Nanobody variants against a Litoreibacter glutathione S-transferase

The target is a glutathione S-transferase from Litoreibacter. Its site is a patch of loops and neighbouring helices, and the binder is a nanobody of 119 residues.

Target sequence: MEWRLPAFKGLRYTGEMYEIYSVDHSLYCAKLRLALRTKGVAWRDIPPTSDYLARVPTGNLPALVDGDLTLTDSEAIAEYLEEKHPSPAMLPTGLIPRAKCRELSRFHDTRLEPALRLLFSNVDPATRSGSEVEEAHAGITKRLTALSALLDQSPLPRDRLWLCDCGLIVTLEWLNIMERHSVLPALHWSGTVRSYRAQMATLPDVTQELTSYRPHMYEWMQSKGAVERKP

Starting binder sequence: QWQLVESGGGLVQAGGSLRLSCTASGFFSRFNGFGWYRQTAGNEREWVAFIPKMGETSYADSVKGRFTISRDNAKNTVYLQMNSLKPEDTAVYYCATLYVEGHILYRYWGQGTPVTVSS

Backbone model:
């Protein structure tokens, strides 16, 4: 109940506050914040400091600081948090459901998000490459089809967040924003994927993250010259 | 491509002051922080001061109390106000920015501006 001194009230946990090196528009930082919210841990976002590349030679963001540990890669950090704070769980019990959750989480990081990544350099209409957008559109279309199949086969309930959901939610929101700015032709959204997005949107942790994150997504788009499509 | 262009260097007497400027082309508001570094011949670049996008400025011990880093977002410019200059402050001063591309943070450098402090 109490923090280290007798008068501290209002926080649900009693440990150290984690420090997360992050930038406000980063997709993988938002993924990690969803995991942090799900675990109910305290954290503060800190900007990269002048010594960041000495601490993290690869330059990866986000990075978690826990005492003497500096840990990068959002998936590795999330797995670390899962082991350190087993409840609430982000991975299901049982061998097969755990494996399927990890499979979908890796699909996001290694297949879906990289296909979206091609669009970030093409958000300015003045410098947009038609061929790069066409390539990205084809790749994203393939990955959304695969996502639909993976979601249809998933044994995981959708009334809570799992590790695999943290990246998917953020990436699907980016794709929606890209469409709203006419960065690419309309995408086909299967009934499965639309239903998944709608279900995730009802979760309080998702609402909280997307409410705070969306302004940064739009600011980033505008800062790169993107123009929002009129309704 | 962005560029960082430093200016304001020159010759100054010990005890004097200079203000260095670093102007960024492009999207200044998306840079994640700016630093000043300095380099003397035959040595590695030495960090001097840093201003994050958000949060407190920081300084190397050798310049604390004498140098102040600041920014003017409307002019896309970062400043280094250098007071009480000493001959050991003589160096080429470089501006650098922290910029995130994808999920990787990079440091980009300007071309440098020389500062000479005479005794």
């Amino acid at each position: 109940m109490e923090w280290r001194l007798p008068a501290f009230k209002g926080l649900r946990y009693t440990g150290e506050m984690y420090e997360i090196y992050s930038v406000d528009h980063s997709l993988y930082c938002a993924k990690l914040r969803l995991a942090l919210r799900t675990k109910g841990v305290a954290w503060r976002d800190i900007p990269p400091t002048s010594d960041y590349l000495a601490r993290v030679p690869t330059g990866n963001l986000p990075a978690l600081v826990d005492g003497d540990l500096t840990l990068t890669d959002s998936e590795a950090i999330a797995e670390y948090l899962e082991e350190k704070h087993p409840s609430p769980a982000m991975l299901p019990t049982g061998l097969i459901p755990r494996a399927k959750c990890r499979e979908l989480s890796r699909f996001h990081d290694t297949r879906l998000e990289p296909a979206l990544r091609l669009l970030f350099s093409n958000v300015d209409p003045a410098t947009r490459s038609g061929s790069e957008v066409e390539e990205a559109h084809a790749g994203i279309t393939k990955r959304l089809t695969a996502l639909s199949a993976l979601l249809d086969q998933s044994p995981l309930p959708r009334d809570r967040l799992w590790l695999c959901d943290c990246g998917l939610i953020v990436t699907l929101e980016w794709l929606n924003i890209m469409e709203r700015h006419s960065v690419l032709p309309a995408l086909h959204w299967s009934g499965t994927v639309r239903s998944y997005r709608a279900q995730m949107a009802t979760l309080p942790d998702v609402t909280q993250e997307l409410t705070s994150y969306r302004p940064h997504m739009y600011e980033w788009m505008q800062s790169k010259g993107a123009v929002e499509r009129k309704p | 491509q962005w560029q960082l262009v430093e200016s304001g260097g020159g010759l100054v007497q010990a005890g004097g002051s200079l203000r260095l400027s670093c102007t960024a082309s492009g999207f200044f508001s998306r840079f994640n922080g700016f630093g000043w570094y300095r380099q003397t011949a035959g040595n590695e670049r030495e960090w001097v001061a840093f201003i994050p996008k958000m949060g407190e400025t920081s300084y190397a011990d050798s310049v604390k109390g004498r140098f102040t880093i600041s920014r003017d977002n409307a002019k896309n410019t970062v400043y280094l106000q250098m007071n009480s200059l000493k001959p050991e402050d003589t160096a080429v001063y470089y501006c650098a920015t922290l910029y995130v591309e994808g999920h990787i943070l990079y440091r980009y450098w300007g071309q440098g501006t020389p500062v000479t402090v005479s005794s």

The site includes target loop residues V23 to H25, P47 to S50 and T58 to L61, with helical residues such as Y52, L53, R117, W220, S223 and K224. In the starting binder, CDR3 residues H103 and L105 form backbone hydrogen bonds with target L61 and G59, respectively, while binder W47 and F50 rest against target S50. Numbering runs sequentially along each chain and follows no antibody scheme.

All structures and outcomes here are predictions, with no experimental measurements behind them. Each step makes one or more replacements in the incumbent, the best binder so far.

1. Q: Is R to D at position 30 predicted to improve on the starting design? A: Yes, it is a predicted improvement. In CDR1, R30 only grazes target S223. D30 forms a hydrogen bond with target W220 and a salt bridge with target K224, and binder S29 gains a hydrogen bond to target S223. A short polar side chain plausibly suits the surroundings of this lysine better than a long, positively charged one. The variant becomes the incumbent.

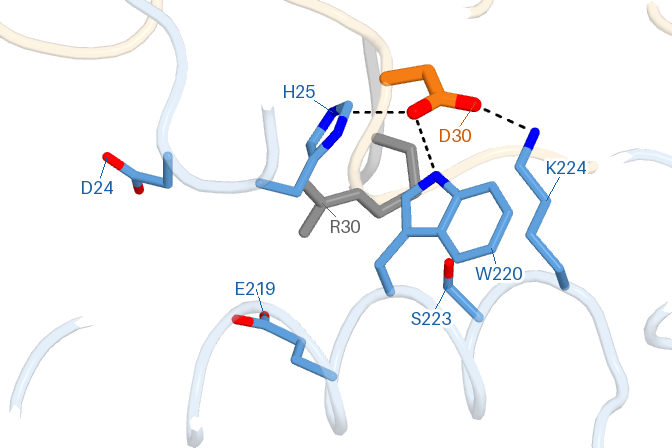
R to D at position 30 is shown with the old side chain in gray, the new one in orange, and target residues including W220, S223 and K224 in blue. Each close-up shows one of several predicted models, with close polar atoms joined by dashes; the text goes by what most predictions agree on, which may be fewer bonds.

2. Q: After D to S at position 30, does predicted binding go down? A: No, it stays about level. S30 trades the aspartate's bonds to target W220 and K224 for a hydrogen bond to that lysine, and binder S29 loses its bond to target S223. The salt bridge therefore seems dispensable, and the earlier gain may come from exchanging arginine for a small polar residue. The incumbent keeps D30.

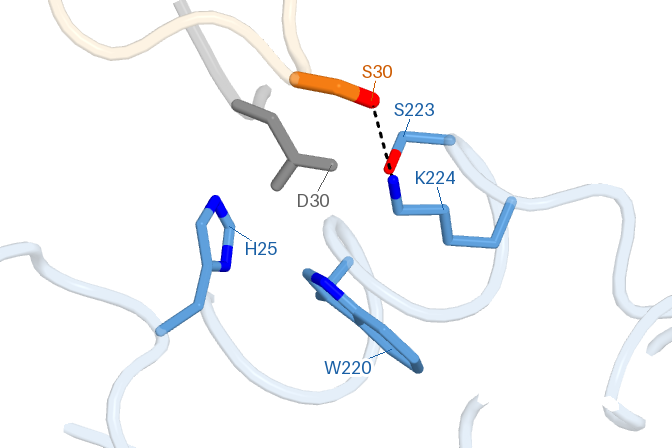
D to S at position 30 is shown beside target H25, W220, S223 and K224.

3. Q: Would L to W at position 105 strengthen the binder's modelled grip? A: No, the modelled grip is far weaker. In CDR3, L105 nestles among target P48, Y52, L53 and L61 while its backbone pairs with target G59. The tryptophan variant cannot be placed reliably, so its contacts are unknown. The large ring system probably overfills this hydrophobic pocket. L105 stays.

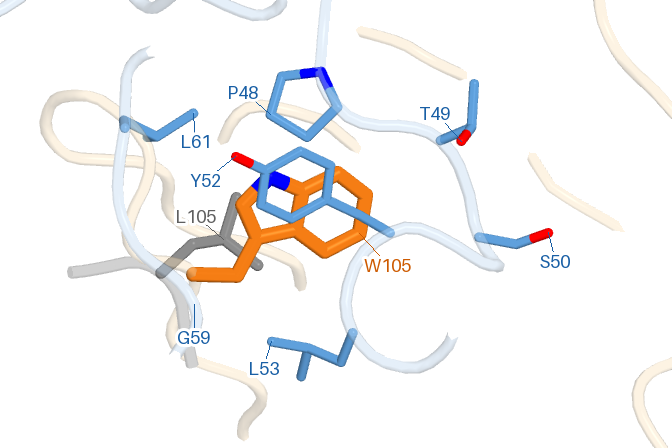
L to W at position 105 is laid onto the incumbent's pose, among target P48, Y52, L53, G59 and L61.

4. Q: How does M to R at position 54 alter recognition of the target? A: Predicted recognition improves. In CDR2, M54 makes only glancing contact with target P47, whereas R54 forms a salt bridge with target D24. Arginine's reach and positive charge appear to put an underused position to work. R54 joins D30 in the incumbent.

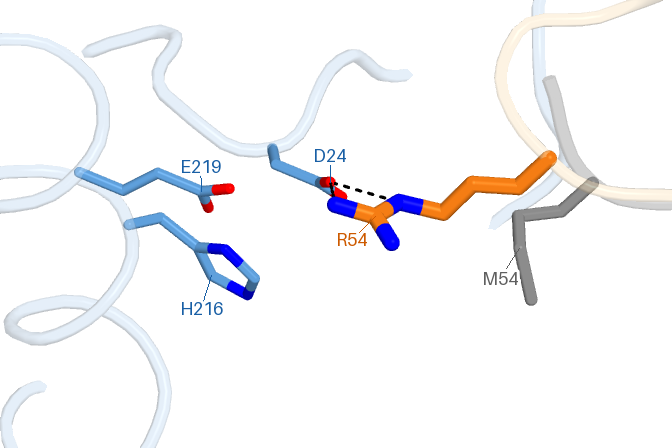
M to R at position 54 is shown with target D24, H216 and E219.

5. Q: After F to D at position 28 and I to R at position 104, how well does the nanobody bind? A: It is predicted to bind far better than before. In CDR1, F28 has no lasting contact, but D28 lies against target S223 and K224 and forms a salt bridge with the lysine. In CDR3, R104 preserves the isoleucine's packing against target G59 and N60 and adds a hydrogen bond to the latter. Binder S29 gains backbone hydrogen bonds to target H25 and S223 and contact with target W220, although binder L105 loses touch with target L53. Both replacements add polar partners, so neither can take sole credit. Both enter the incumbent.

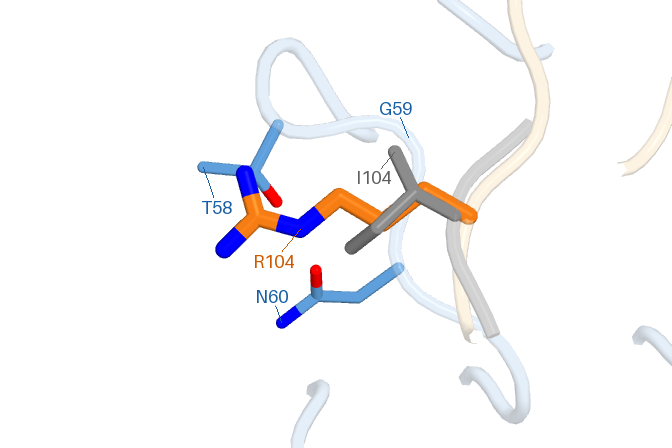
I to R at position 104 is shown next to target T58, G59 and N60.

6. Q: Are D to Y at position 30 and P to Y at position 52 together predicted to improve on the incumbent? A: No, they are a large predicted setback. By now D30 hydrogen-bonds to target H25 and W220 and pairs with target K224, while P52 in CDR2 rests on target P47. No dependable arrangement emerges for the variant. Either tyrosine could crowd a space that suits a compact residue, but their effects cannot be separated. Neither is kept.

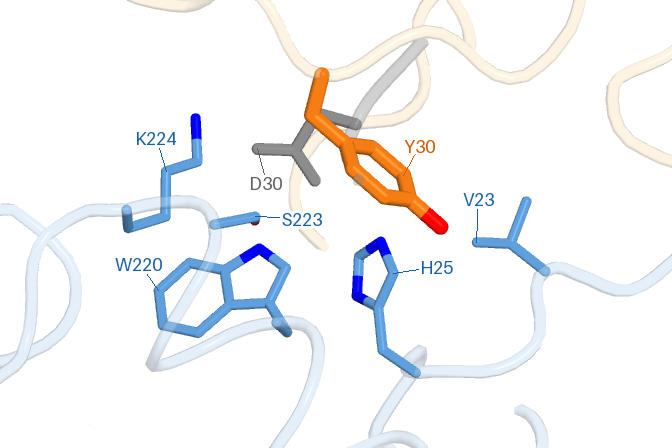
D to Y at position 30 is laid onto the incumbent's pose, near target H25, W220 and K224.

7. Q: Does predicted binding fall after N to Q at position 32? A: No, it holds roughly steady. Both amides touch target V23 from CDR1, which suggests room for a slightly longer side chain. Binder P52 loses its contact with target P47 at no evident overall cost. The incumbent retains N32.

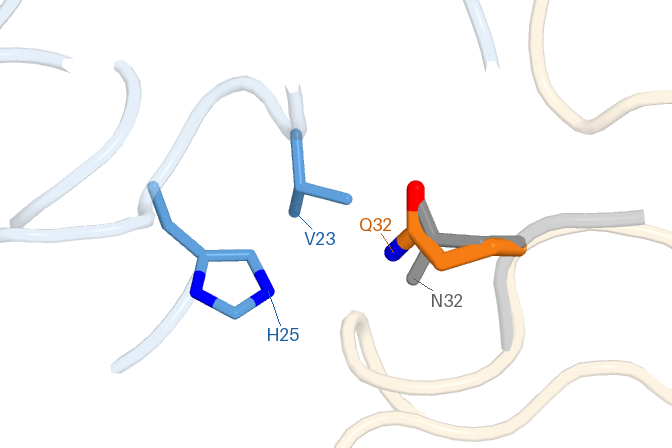
N to Q at position 32 is shown with target V23 and H25.

8. Q: Would L to I at position 105 tighten the binder's hold? A: No, computed binding stays roughly where it is. Like the leucine, I105 fits against target P48, Y52 and L61 and keeps the backbone bond to target G59, though binder L98 loses contact with target L53. The pocket seems to accept another aliphatic side chain of the same size. L105 remains in place.

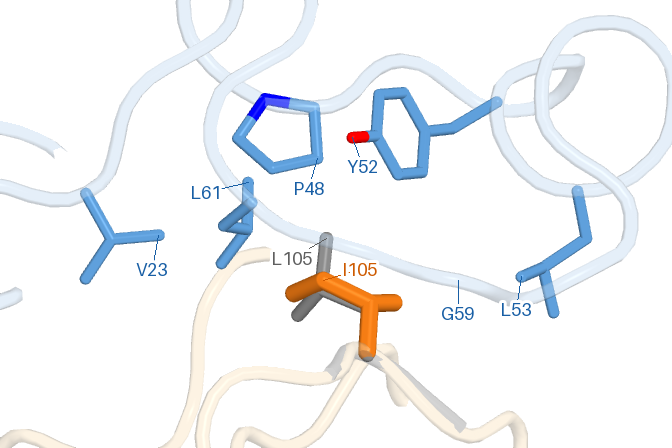
L to I at position 105 is shown among target P48, Y52, G59 and L61.

9. Q: How do R to H at position 104 and R to E at position 107 alter recognition? A: Predicted recognition worsens sharply. In the incumbent's CDR3, R104 hydrogen-bonds to target N60, while R107 bonds to the backbone of target S50 and leans on target L53. The variant has no trustworthy placement. Histidine may lack the necessary reach, and glutamate reverses the charge and cannot donate hydrogen bonds as arginine does. Either change or both may be responsible, and both arginines stay.

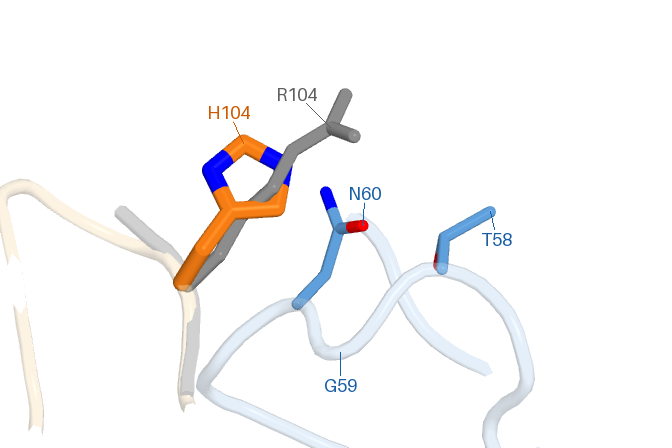
R to H at position 104 is shown beside target T58, G59 and N60.

10. Q: After D to S at position 28 and L to F at position 105, how well does the nanobody bind? A: It is expected to bind far less well. Its position on the target is too uncertain to assign contacts. Serine removes the charge that pairs with target K224, and phenylalanine brings a rigid ring to the pocket of target P48, Y52 and L61. Crowding would agree with step 3, but this pair does not isolate it. The incumbent is unchanged.

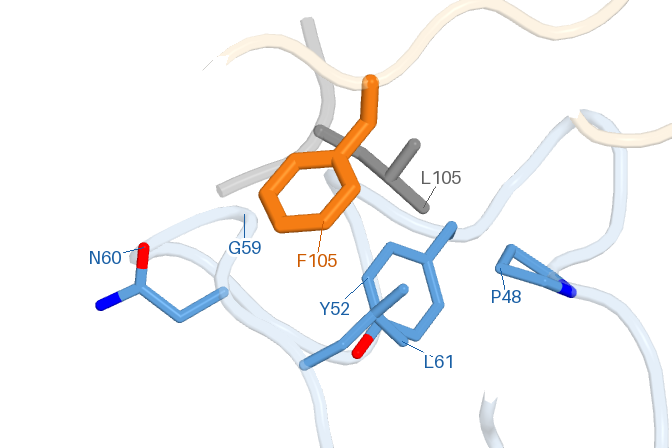
L to F at position 105 is shown with target P48, Y52, G59, N60 and L61.

11. Q: Is D to Y at position 28 predicted to improve on the incumbent? A: No, it is predicted to be worse. Binder Y28 still touches target S223 but has no salt bridge to target K224. Hydrogen bonds also disappear from the binder's S29 backbone to target S223, from binder D30 to target H25, and from binder Y99 to target K224. New packing of binder F27 against target K224 and binder F50 against target P48 apparently fails to compensate. D28 seems to support a wider polar network, and it stays.

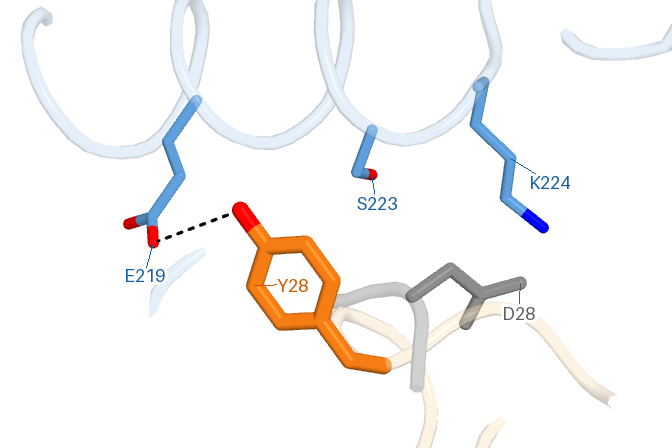
D to Y at position 28 is shown near target E219, S223 and K224.

12. Q: Does predicted binding drop after S to V at position 29 and L to D at position 105? A: Yes, it drops steeply. In CDR1, S29 bonds to target H25 and S223 and touches target W220, while binder L105 occupies the hydrophobic pocket. The variant yields no convincing complex. Valine removes a hydrogen-bonding hydroxyl, and aspartate would put a charge among nonpolar side chains. Both are plausible costs of unknown relative size, and neither replacement is carried forward.

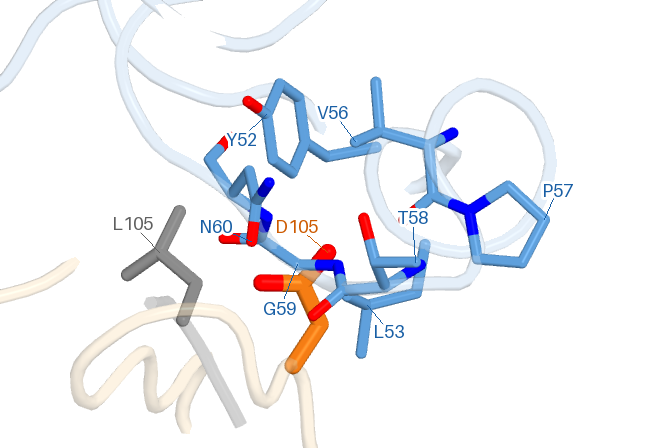
L to D at position 105 is laid onto the incumbent's pose, beside target Y52, L53, G59 and N60.

13. Q: Would Y to H at position 99 strengthen the grip on the target? A: No, it weakens the predicted grip. Y99 in CDR3 hydrogen-bonds to target K224, whereas H99 finds no steady partner, perhaps because it is too short. Binder H103 also loses its packing and hydrogen bond with target R117, so the effect may spread along the loop. The incumbent keeps Y99.

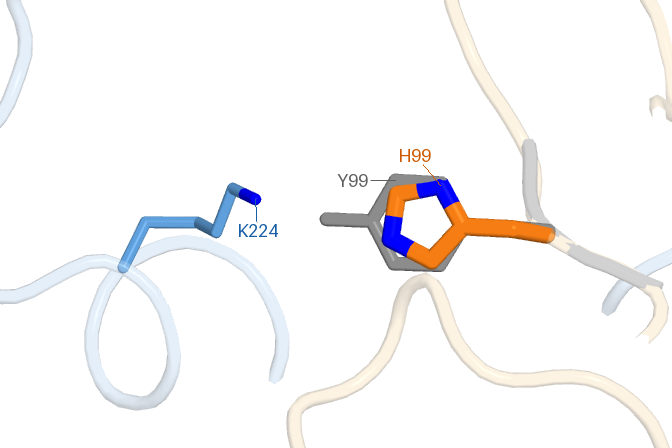
Y to H at position 99 is shown with target K224.

14. Q: How does L to T at position 105 alter recognition? A: Computed recognition becomes much worse. The leucine packs against target P48, Y52 and L61, but the threonine variant cannot be positioned with confidence. Isoleucine also branches next to the backbone and is tolerated, so threonine's smaller size and polar hydroxyl are the likelier causes. L105 is retained.

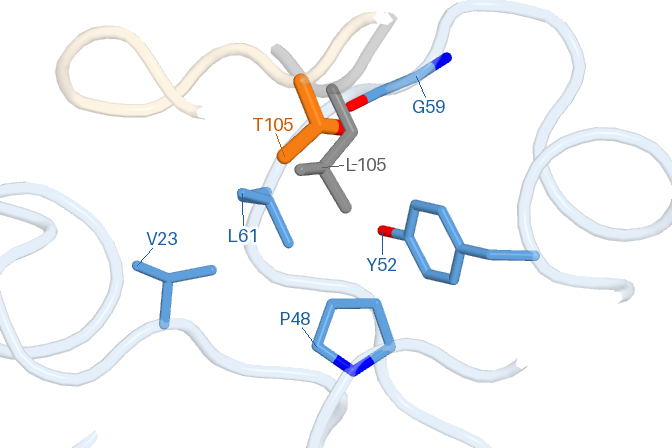
L to T at position 105 is shown among target V23, P48, Y52, G59 and L61.

15. Q: After N to Y at position 32, how well does the nanobody bind? A: It is predicted to bind less well than before. Y32 keeps the contact with target V23, adds packing and a hydrogen bond with target H25, and bonds to the backbone of target D24. Meanwhile, binder L98 parts from target L53, and binder H103 from target R117. The bulky ring may gain its local contacts by shifting how CDR3 sits. N32 stays.

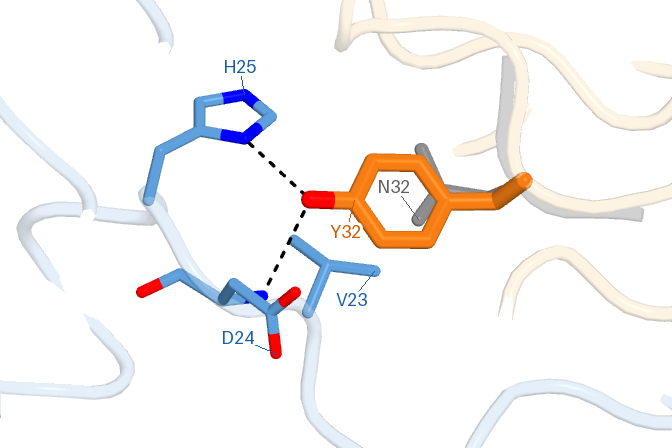
N to Y at position 32 is shown next to target V23, D24 and H25.

The best design overall is the incumbent from step 5. It carries F to D at position 28, R to D at position 30, M to R at position 54 and I to R at position 104. Its predicted binding is far better than that of the start, and its interface is modelled with confidence.

Final binder sequence: QWQLVESGGGLVQAGGSLRLSCTASGFDSDFNGFGWYRQTAGNEREWVAFIPKRGETSYADSVKGRFTISRDNAKNTVYLQMNSLKPEDTAVYYCATLYVEGHRLYRYWGQGTPVTVSS

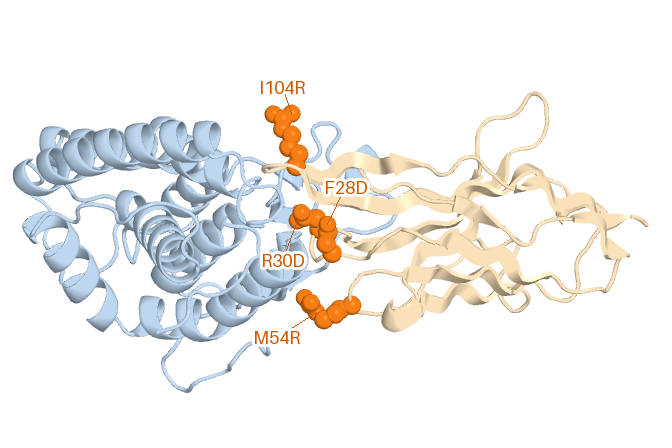
The whole final complex is shown with the target in pale blue, the binder in pale orange, and the side chains that differ from the start as orange spheres.

Against this target, the predictions favor small polar CDR1 residues facing target H25, W220, S223 and K224. The best design uses D28, S29 and D30, with serine about as good at position 30 in the earlier design where it is tested. Position 32 accepts either amide. In CDR2, the predictions favor a long positive side chain at position 54 to meet target D24.

In CDR3, they favor leucine or isoleucine at position 105 for the pocket of target P48, Y52 and L61, and tyrosine at position 99 to reach target K224. The best design also keeps the backbone pairing with target G59 and L61 and has arginines at positions 104 and 107, though the evidence for those arginines comes only from paired replacements.

The predictions argue against very bulky or small polar residues at position 105 and against tyrosine at position 28 or 32. Extra local contacts are best avoided when they cost the CDR1 polar network or the fit of CDR3.